Biochemist: The target is a DUF5397 family protein from Acidithiobacillus: MPPLLENVLYNHEIRRVPMQPHIAGFPHPELIGTFRQFGPFGIPYQILKEGHDTVKGWTVEIEVPQTGERLEYPLKDALDDPEAR

The starting binder is a nanobody, numbered sequentially along its chain: EVQLVESGGGLVRAGGSLRLSCAASLRLDEGTLQISGWFRQDPGKEREFVAAIIGSAGSTSYPDSVKGRFTISKDNARNAVYLQMNNLKPEDTAVYYCAVRQVNSARFEPYTYWGQGTQVTVSS

Here is the predicted structure of the unmutated complex.
């Protein structure tokens, strides 16, 4: 079976195109640098940079100015959180 | 599973004071950011934010309606949160709920735990 060693699909255009997926970039780069608040609690945080694209969605890295703590935080929750300032 | 239990509610005359306590049944996650807070609700109304405290150092937030009269505090050793309510007014009558929001980096979904509520009644 060596002649069919990818002969049918050595159409590398088809395989290469699907193997070079469109890299979905971080979907909300406009949030970087902005401040939001943890839900209804009135405690602000700053979105420092994009985090990771996980099976549960994107994350962001945030900093809490009042405590200096940094952590990963779900983007979906950041979008639902109120703007601060 | 964490359970939050409020205590310290009751009947008090206007101008009086009460101190609410909120104890967690288990120690909330160490190495996570916790936001503890108090909310209140009258029958037929939406739940209203009353106070929040974040971190072990204890930065706080209050709405104008209670600022200067209410103080939230935290006892990390007892895994407890308190609300000191002074100069109480009839408008402060409500069921008060303790809440804790955990922001856990190992789990990217924040959790908010709610207590069962404690009644505060301020008579004129």
């Amino acid at each position: 079976m060596p002649p069919l060693l990818e002969n049918v699909l050595y159409n590398h255009e088809i395989r290469r195109v699907p193997m070079q997926p469109h890299i979905a970039g971080f979907p909300h780069p406009e949030l970087i640098g902005t401040f939001r608040q943890f839900g209804p609690f009135g405690i602000p945080y700053q979105i420092l940079k994009e985090g990771h694209d996980t099976v549960k969605g994107w994350t962001v890295e945030i900093e809490v100015p009042q405590t200096g703590e940094r952590l990963e935080y779900p983007l979906k929750d950041a979008l639902d959180d109120p703007e601060a300032r | 599973e964490v359970q939050l239990v409020e205590s310290g509610g009751g009947l008090v005359r206007a101008g009086g004071s009460l101190r609410l306590s909120c104890a967690a049944s288990l120690r909330l996650d160490e190495g996570t950011l916790q936001i503890s807070g108090w909310f209140r609700q009258d029958p037929g109304k939406e739940r209203e934010f009353v106070a929040a405290i974040i971190g072990s150092a204890g930065s706080t937030s209050y709405p104008d309606s209670v600022k200067g009269r209410f103080t939230i505090s935290k006892d990390n050793a007892r895994n407890a949160v308190y609300l000191q309510m002074n100069n109480l007014k009839p408008e402060d009558t409500a069921v008060y709920y303790c809440a804790v929001r955990q922001v856990n980096s190992a789990r990217f979904e924040p959790y908010t735990y709610w207590g069962q509520g404690t009644q505060v009644t301020v008579s004129s």

How does it sit?

Structural biologist: Its Ile35, Phe39, Phe49, Ala52, Ala99 and Arg101 gather around the target's Phe41. CDR1 and CDR2 meet the neighbouring target residue Phe38, while CDR3 reaches across to the target's Tyr73, Pro74 and Lys76. All structures and effects here are computed predictions, with no experimental confirmation.

Biochemist: In the binder's CDR3, Arg101 lies against the target's Phe41 and hydrogen-bonds to its Tyr73, while Phe108 touches its Lys56. Should Arg101→Tyr with Phe108→Tyr be considered a gain-of-binding mutant?

Structural biologist: Yes, it is predicted to gain binding, and both substitutions are kept. Tyr101 retains the old contacts and adds the target's Phe38, while Tyr108 shifts to the target's Thr59. A ring plausibly suits that aromatic patch, but neither substitution can take sole credit.

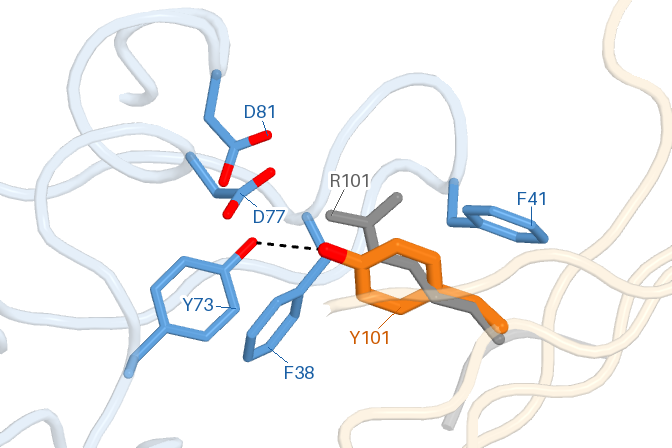
Arg101→Tyr near the target's Phe38, Phe41 and Tyr73, with the old side chain gray, the new one orange and target residues blue. Here and below, any dashes link polar atoms that lie close in one sampled model; the text goes by what most predictions agree on, which may be fewer bonds.

Biochemist: Ser61 in CDR2 grazes the target's Ile43. What is the net effect of Ser61→Tyr on the best design so far?

Structural biologist: A predicted net loss in binding. The ring reaches the target's Ile43 and Gln66, so added contact alone is not enough. Its bulk may disturb the fit.

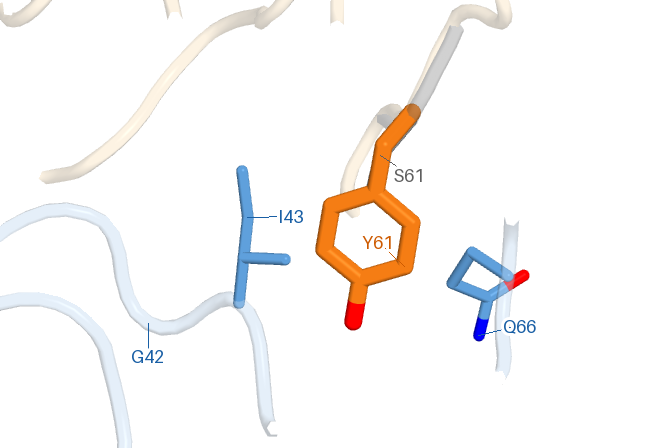
Ser61→Tyr beside the target's Gly42, Ile43 and Gln66.

Biochemist: The binder's Tyr108 rests on the target's Thr59. Does Tyr108→Pro gain or lose affinity?

Structural biologist: It loses affinity in the prediction. Proline touches the target's Lys56 instead, and probably offers less surface while constraining the loop.

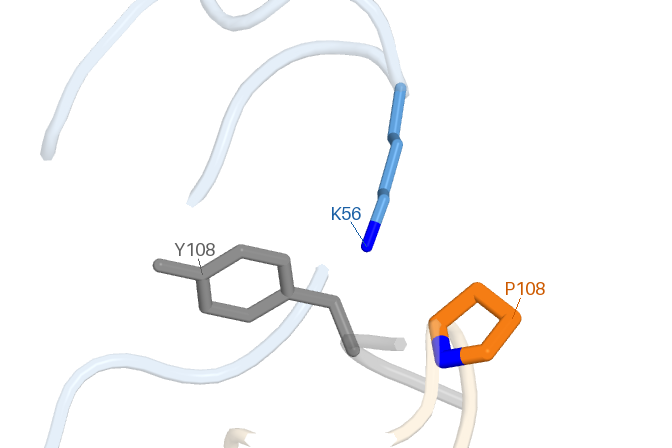
Tyr108→Pro beside the target's Lys56.

Biochemist: Thr32 in CDR1 contacts the target's Leu71. Does Thr32→Ala bind more tightly than the best design so far?

Structural biologist: No, predicted binding is essentially unchanged, so threonine stays. Alanine still reaches Leu71, although the binder's Leu33 loses that contact. The hydroxyl seems dispensable.

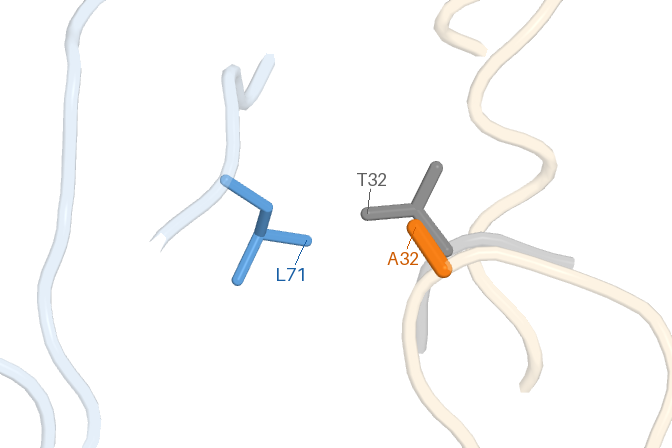
Thr32→Ala beside the target's Leu71.

Biochemist: Gly37 in CDR1 only brushes the target's Phe41. Does Gly37→Tyr count as a gain of binding?

Structural biologist: No, predicted binding drops sharply, and the mutant has no reliable placement on the target. A large ring may occupy space that Phe41 needs.

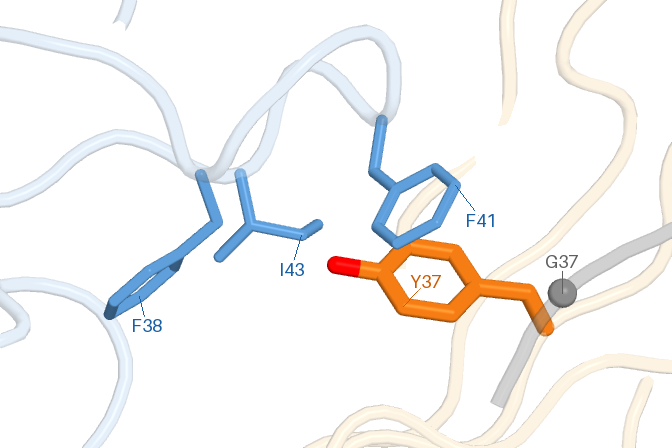
Gly37→Tyr near the target's Phe38, Phe41 and Ile43.

Biochemist: The binder's Tyr101 contacts the target's Phe38 and Phe41 and hydrogen-bonds to its Tyr73. What is the net effect of Tyr101→Gly?

Structural biologist: A large predicted loss, with no dependable docking arrangement. Removing both ring and hydroxyl presumably leaves a hole at the centre of the interface.

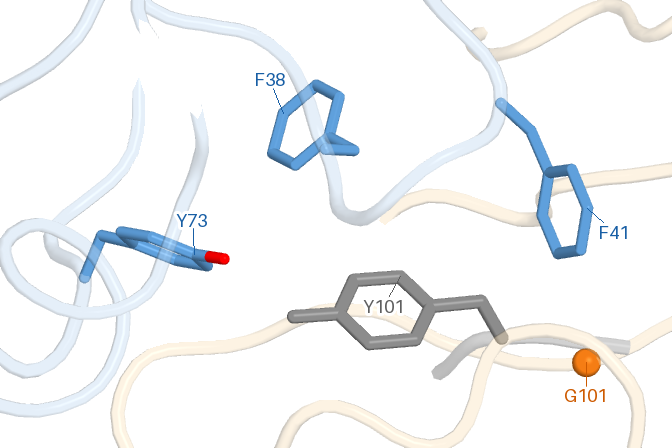
Tyr101→Gly near the target's Phe38, Phe41 and Tyr73.

Biochemist: Ile35 in CDR1 touches the target's Phe38, Phe41 and Ile43, the same patch Tyr101 uses. Is affinity gained or lost with Ile35→Thr and Tyr101→Met together?

Structural biologist: Much of the predicted affinity is lost, and the binding geometry becomes uncertain. Threonine is smaller and more polar, and methionine lacks the ring and hydroxyl. Either could be responsible.

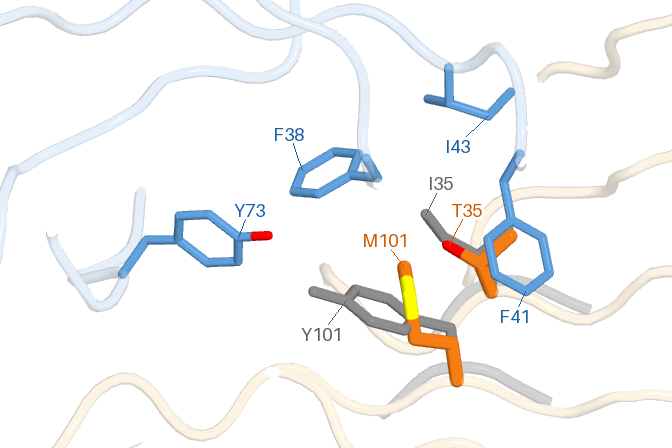
Ile35→Thr and Tyr101→Met, laid onto the earlier design's pose, near the target's Phe38, Phe41, Ile43 and Tyr73.

Biochemist: Ser59 in CDR2 skims the target's Gln66 and Thr67. If Ser59→His is combined with Tyr101→Ile in the aromatic patch, is binding tighter?

Structural biologist: No, it is predicted to be far weaker. His59 hydrogen-bonds to the backbone of the target's Gln66, but Ile101 keeps only the target's Phe41, giving up Phe38 and Tyr73. This mutant alone cannot apportion the loss.

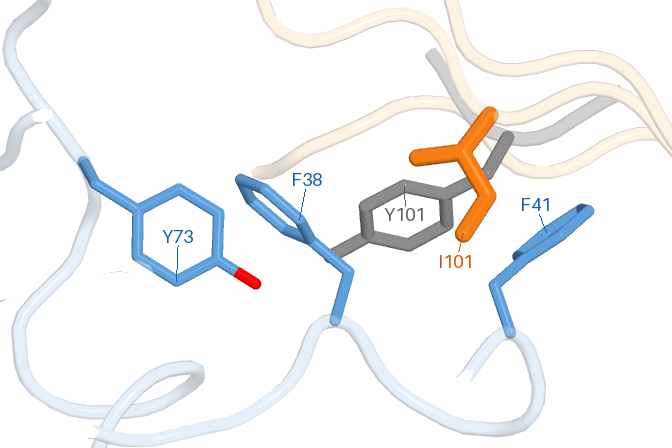
Tyr101→Ile from the double mutant, near the target's Phe38, Phe41 and Tyr73.

Biochemist: Then is Tyr101→Ile by itself a gain-of-binding mutant?

Structural biologist: No, it loses predicted binding, though less severely. Isoleucine touches the target's Pro40 and Phe41 but again misses Phe38 and Tyr73, so hydrophobicity alone seems insufficient. The comparison also suggests that His59 added to the previous loss despite its hydrogen bond.

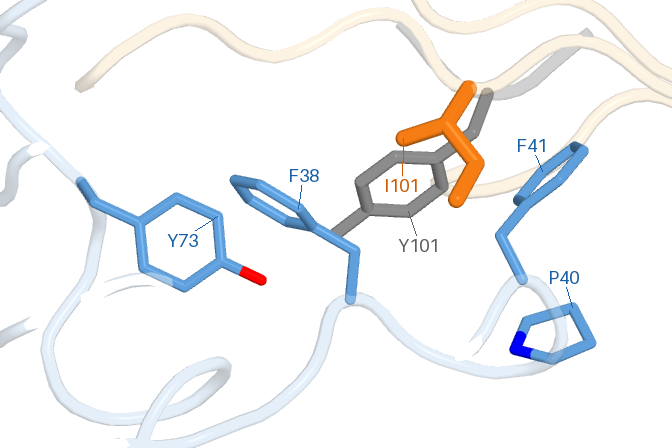
Tyr101→Ile near the target's Phe38, Pro40, Phe41 and Tyr73.

Biochemist: Leu33 in CDR1 sits against the target's Phe38 and Leu71. What is the net effect of Leu33→Phe?

Structural biologist: A predicted net gain, and it carries forward. Phenylalanine keeps both contacts and extends to the target's Val64 and Glu69, probably filling this largely hydrophobic surface more completely. The binder's Thr32 leaves Leu71, while in CDR2 Ser56 gains hydrogen bonding to Glu69 and Ala57 meets the target's Thr67.

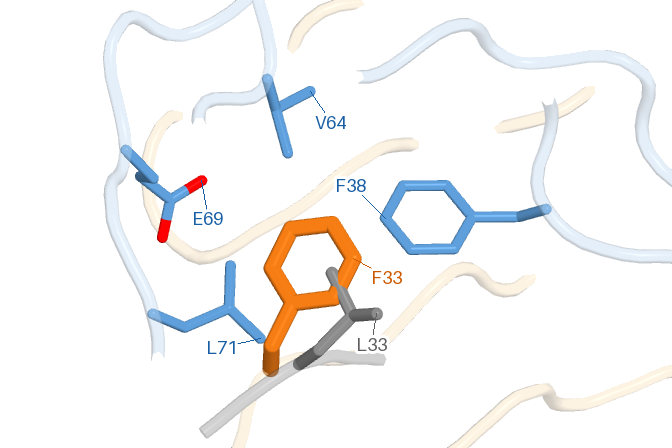
Leu33→Phe among the target's Phe38, Val64, Glu69 and Leu71.

Biochemist: With Ala57 now on the target's Thr67, does Ala57→Asn gain or lose affinity?

Structural biologist: It gains predicted affinity and becomes the best design so far. Asparagine keeps the Thr67 contact and hydrogen-bonds to the backbone of the target's Gln66. The binder's Ile54 and Ser59 also settle against Gln66, although its Ser56 loses a backbone hydrogen bond to the target's Glu69. The amide may anchor CDR2 to this polar loop.

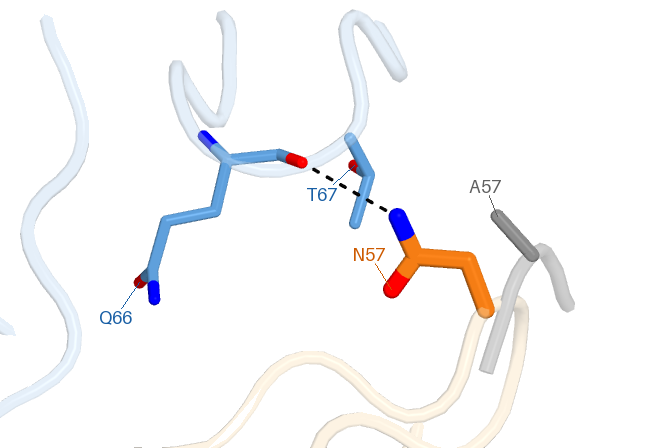
Ala57→Asn beside the target's Gln66 and Thr67.

Biochemist: In CDR3, Tyr111 has no consistent target contact, and Thr112 touches the target's Phe41. Does Tyr111→Glu with Thr112→Glu bind more tightly?

Structural biologist: No, computed binding is about the same, and neither is adopted. Glu111 stays clear of the target and Glu112 only grazes Phe41. Both positions seem peripheral enough to tolerate charge.

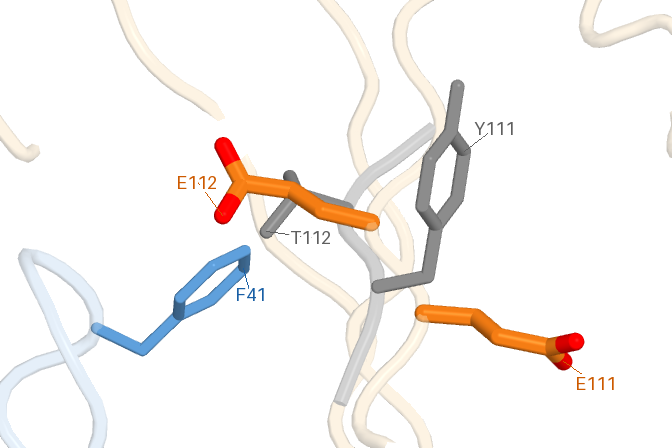
Tyr111→Glu and Thr112→Glu, with the target's Phe41.

Biochemist: The binder's Phe33 covers the target's Phe38, Val64, Glu69 and Leu71, and Ile54 in CDR2 meets the target's Ile43, Gln66 and Thr67. Should Phe33→Ile with Ile54→Val be considered a gain?

Structural biologist: No, predicted binding falls steeply. Ile33 no longer reaches the target's Val64, and Val54 misses its Gln66. Both side chains shrink, probably loosening the packing, but their effects cannot be separated.

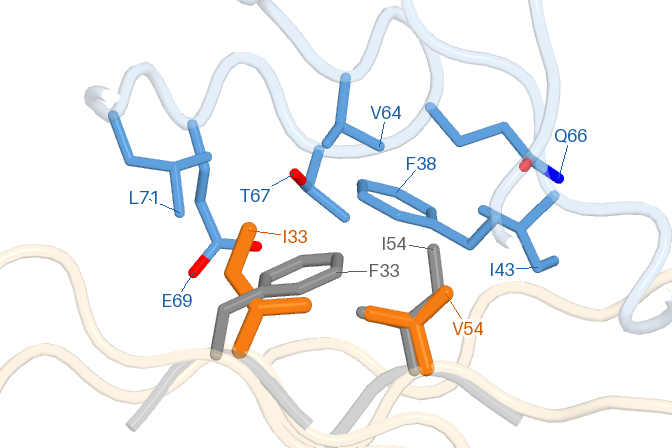
Phe33→Ile and Ile54→Val near the target's Phe38, Ile43, Val64, Gln66 and Leu71.

Biochemist: Gly58 in CDR2 makes no lasting contact with the target. What is the net effect of Gly58→Ser?

Structural biologist: No net effect is predicted, so glycine stays. Serine does not engage the target either, and the loop appears to accommodate it.

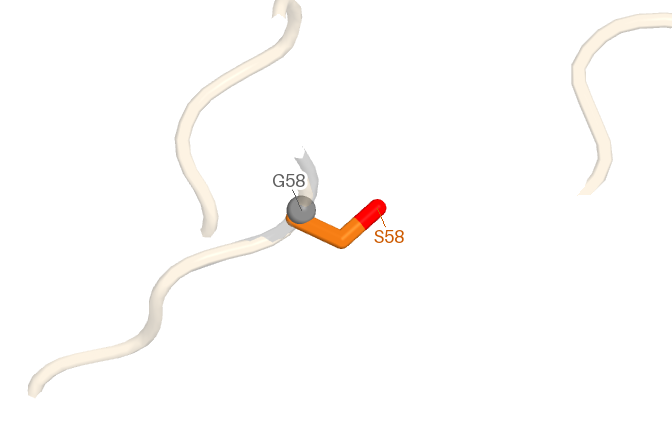
Gly58→Ser, with no target residue close enough to draw.

Biochemist: The binder's Ile35 lies on the target's Phe38, Phe41 and Ile43, and Glu109 in CDR3 now forms a salt bridge with the target's Lys56. Does Ile35→Tyr with Glu109→Val gain or lose affinity?

Structural biologist: It loses a great deal of predicted affinity. Tyr35 keeps those contacts and hydrogen-bonds to the Phe38 backbone, but valine cannot form the salt bridge, and the binder's Tyr108 leaves the target's Thr59 and Glu72. The cause could be crowding, the lost charge, or both.

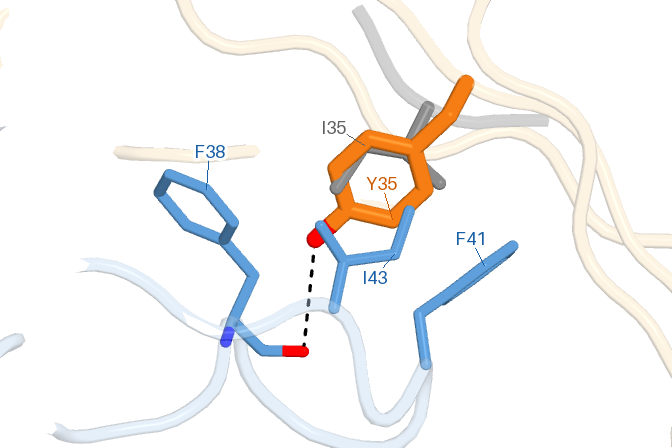
Ile35→Tyr from the double mutant, beside the target's Phe38, Phe41 and Ile43.

Biochemist: Arg107 in CDR3 brushes the target's Lys56. Does Arg107→Glu bind more tightly than the best design so far?

Structural biologist: No, predicted binding hardly moves, and arginine stays. An opposite charge might be expected to help, but glutamate also only skims the lysine, perhaps too loosely to matter.

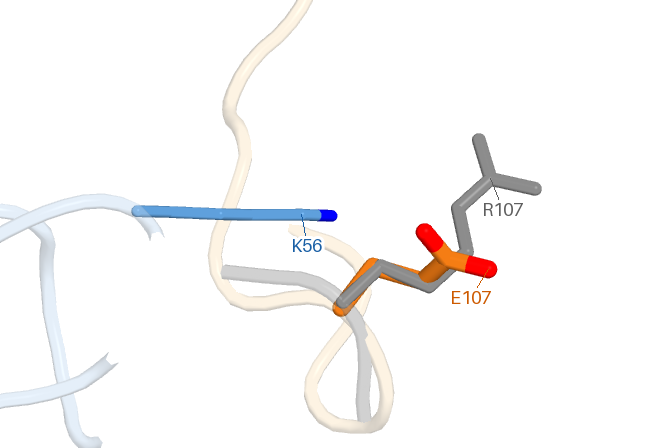
Arg107→Glu near the target's Lys56.

Biochemist: The binder's Ser59 now rests on the target's Gln66, and Tyr101 still links the target's Phe38, Phe41 and Tyr73. Is Ser59→Thr with Tyr101→Trp a gain-of-binding mutant?

Structural biologist: No, the predicted loss is large. Thr59 stays on Gln66, and Trp101 touches the same aromatic residues but without the hydrogen bond to Tyr73. Other CDR2 contacts with the target's Ile43 and Gln66 disappear. Extra bulk at either position may shift the binder.

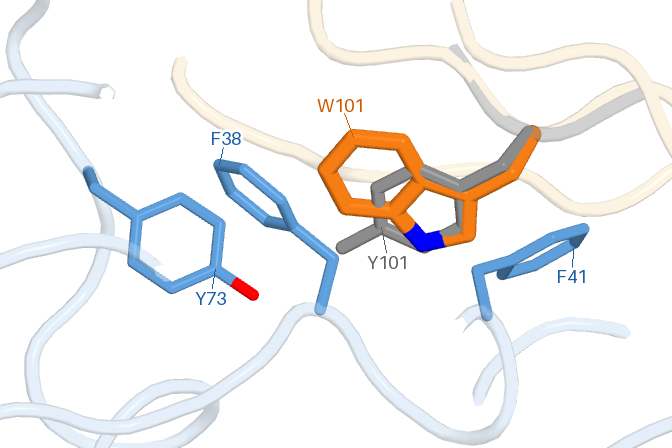
Tyr101→Trp from the double mutant, near the target's Phe38, Phe41 and Tyr73.

Biochemist: Returning to the binder's Arg107, at the fringe of the target's Lys56, what is the net effect of Arg107→Tyr?

Structural biologist: Essentially none in the prediction, so it is not kept. Tyrosine also makes only glancing contact, while the binder's Glu109 packs more closely against that lysine. With positive, negative and aromatic side chains faring alike, position 107 seems to contribute little.

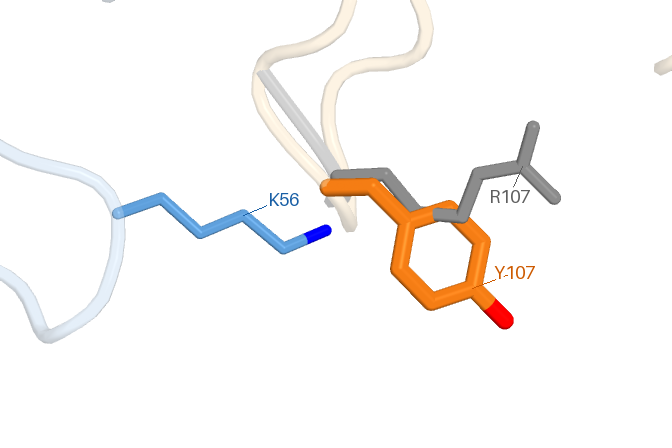
Arg107→Tyr near the target's Lys56.

Biochemist: Which design is best overall?

Structural biologist: The one carrying Leu33→Phe, Ala57→Asn, Arg101→Tyr and Phe108→Tyr. It is predicted to bind far better than the start, with a confidently modelled interface. Its sequence is: EVQLVESGGGLVRAGGSLRLSCAASLRLDEGTFQISGWFRQDPGKEREFVAAIIGSNGSTSYPDSVKGRFTISKDNARNAVYLQMNNLKPEDTAVYYCAVYQVNSARYEPYTYWGQGTQVTVSS

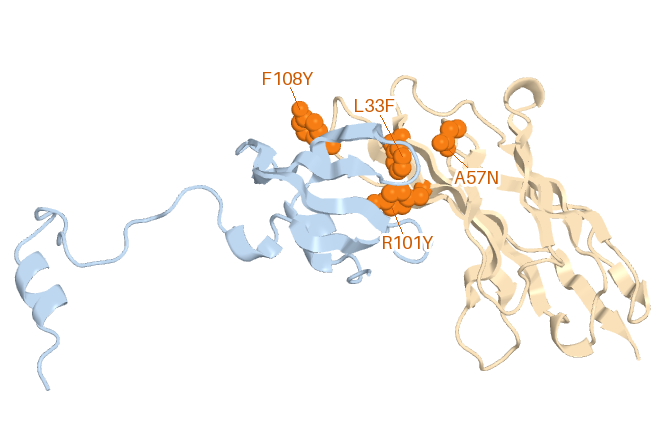
The final complex, with the target pale blue, the binder pale orange and side chains that differ from the start as orange spheres.

Biochemist: What does this target want from a binder?

Structural biologist: The predictions favor a close hydrophobic fit around the target's Phe38, Phe41 and Ile43, supplied by the binder's Ile35, Phe39, Phe49 and Ile54. They favor tyrosine at binder position 101, for aromatic packing and a hydrogen bond to the target's Tyr73, and phenylalanine at 33, to reach from the target's Phe38 to its Val64 and Leu71.

At the edges, they favor Asn57 bonding to the target's Gln66 backbone and Tyr108 lying along the target's Thr59, Glu72 and Pro74. The salt bridge from the binder's Glu109 to the target's Lys56 may help too, though it is never tested alone.

On the binder, they disfavor large rings at 37 and 61, proline at 108, and glycine or isoleucine at 101. Changing Ile35 or shrinking Phe33 and Ile54 also looks risky, though that evidence comes from paired substitutions. Positions 32, 58, 107, 111 and 112 tolerate the substitutions tried but offer no predicted gain.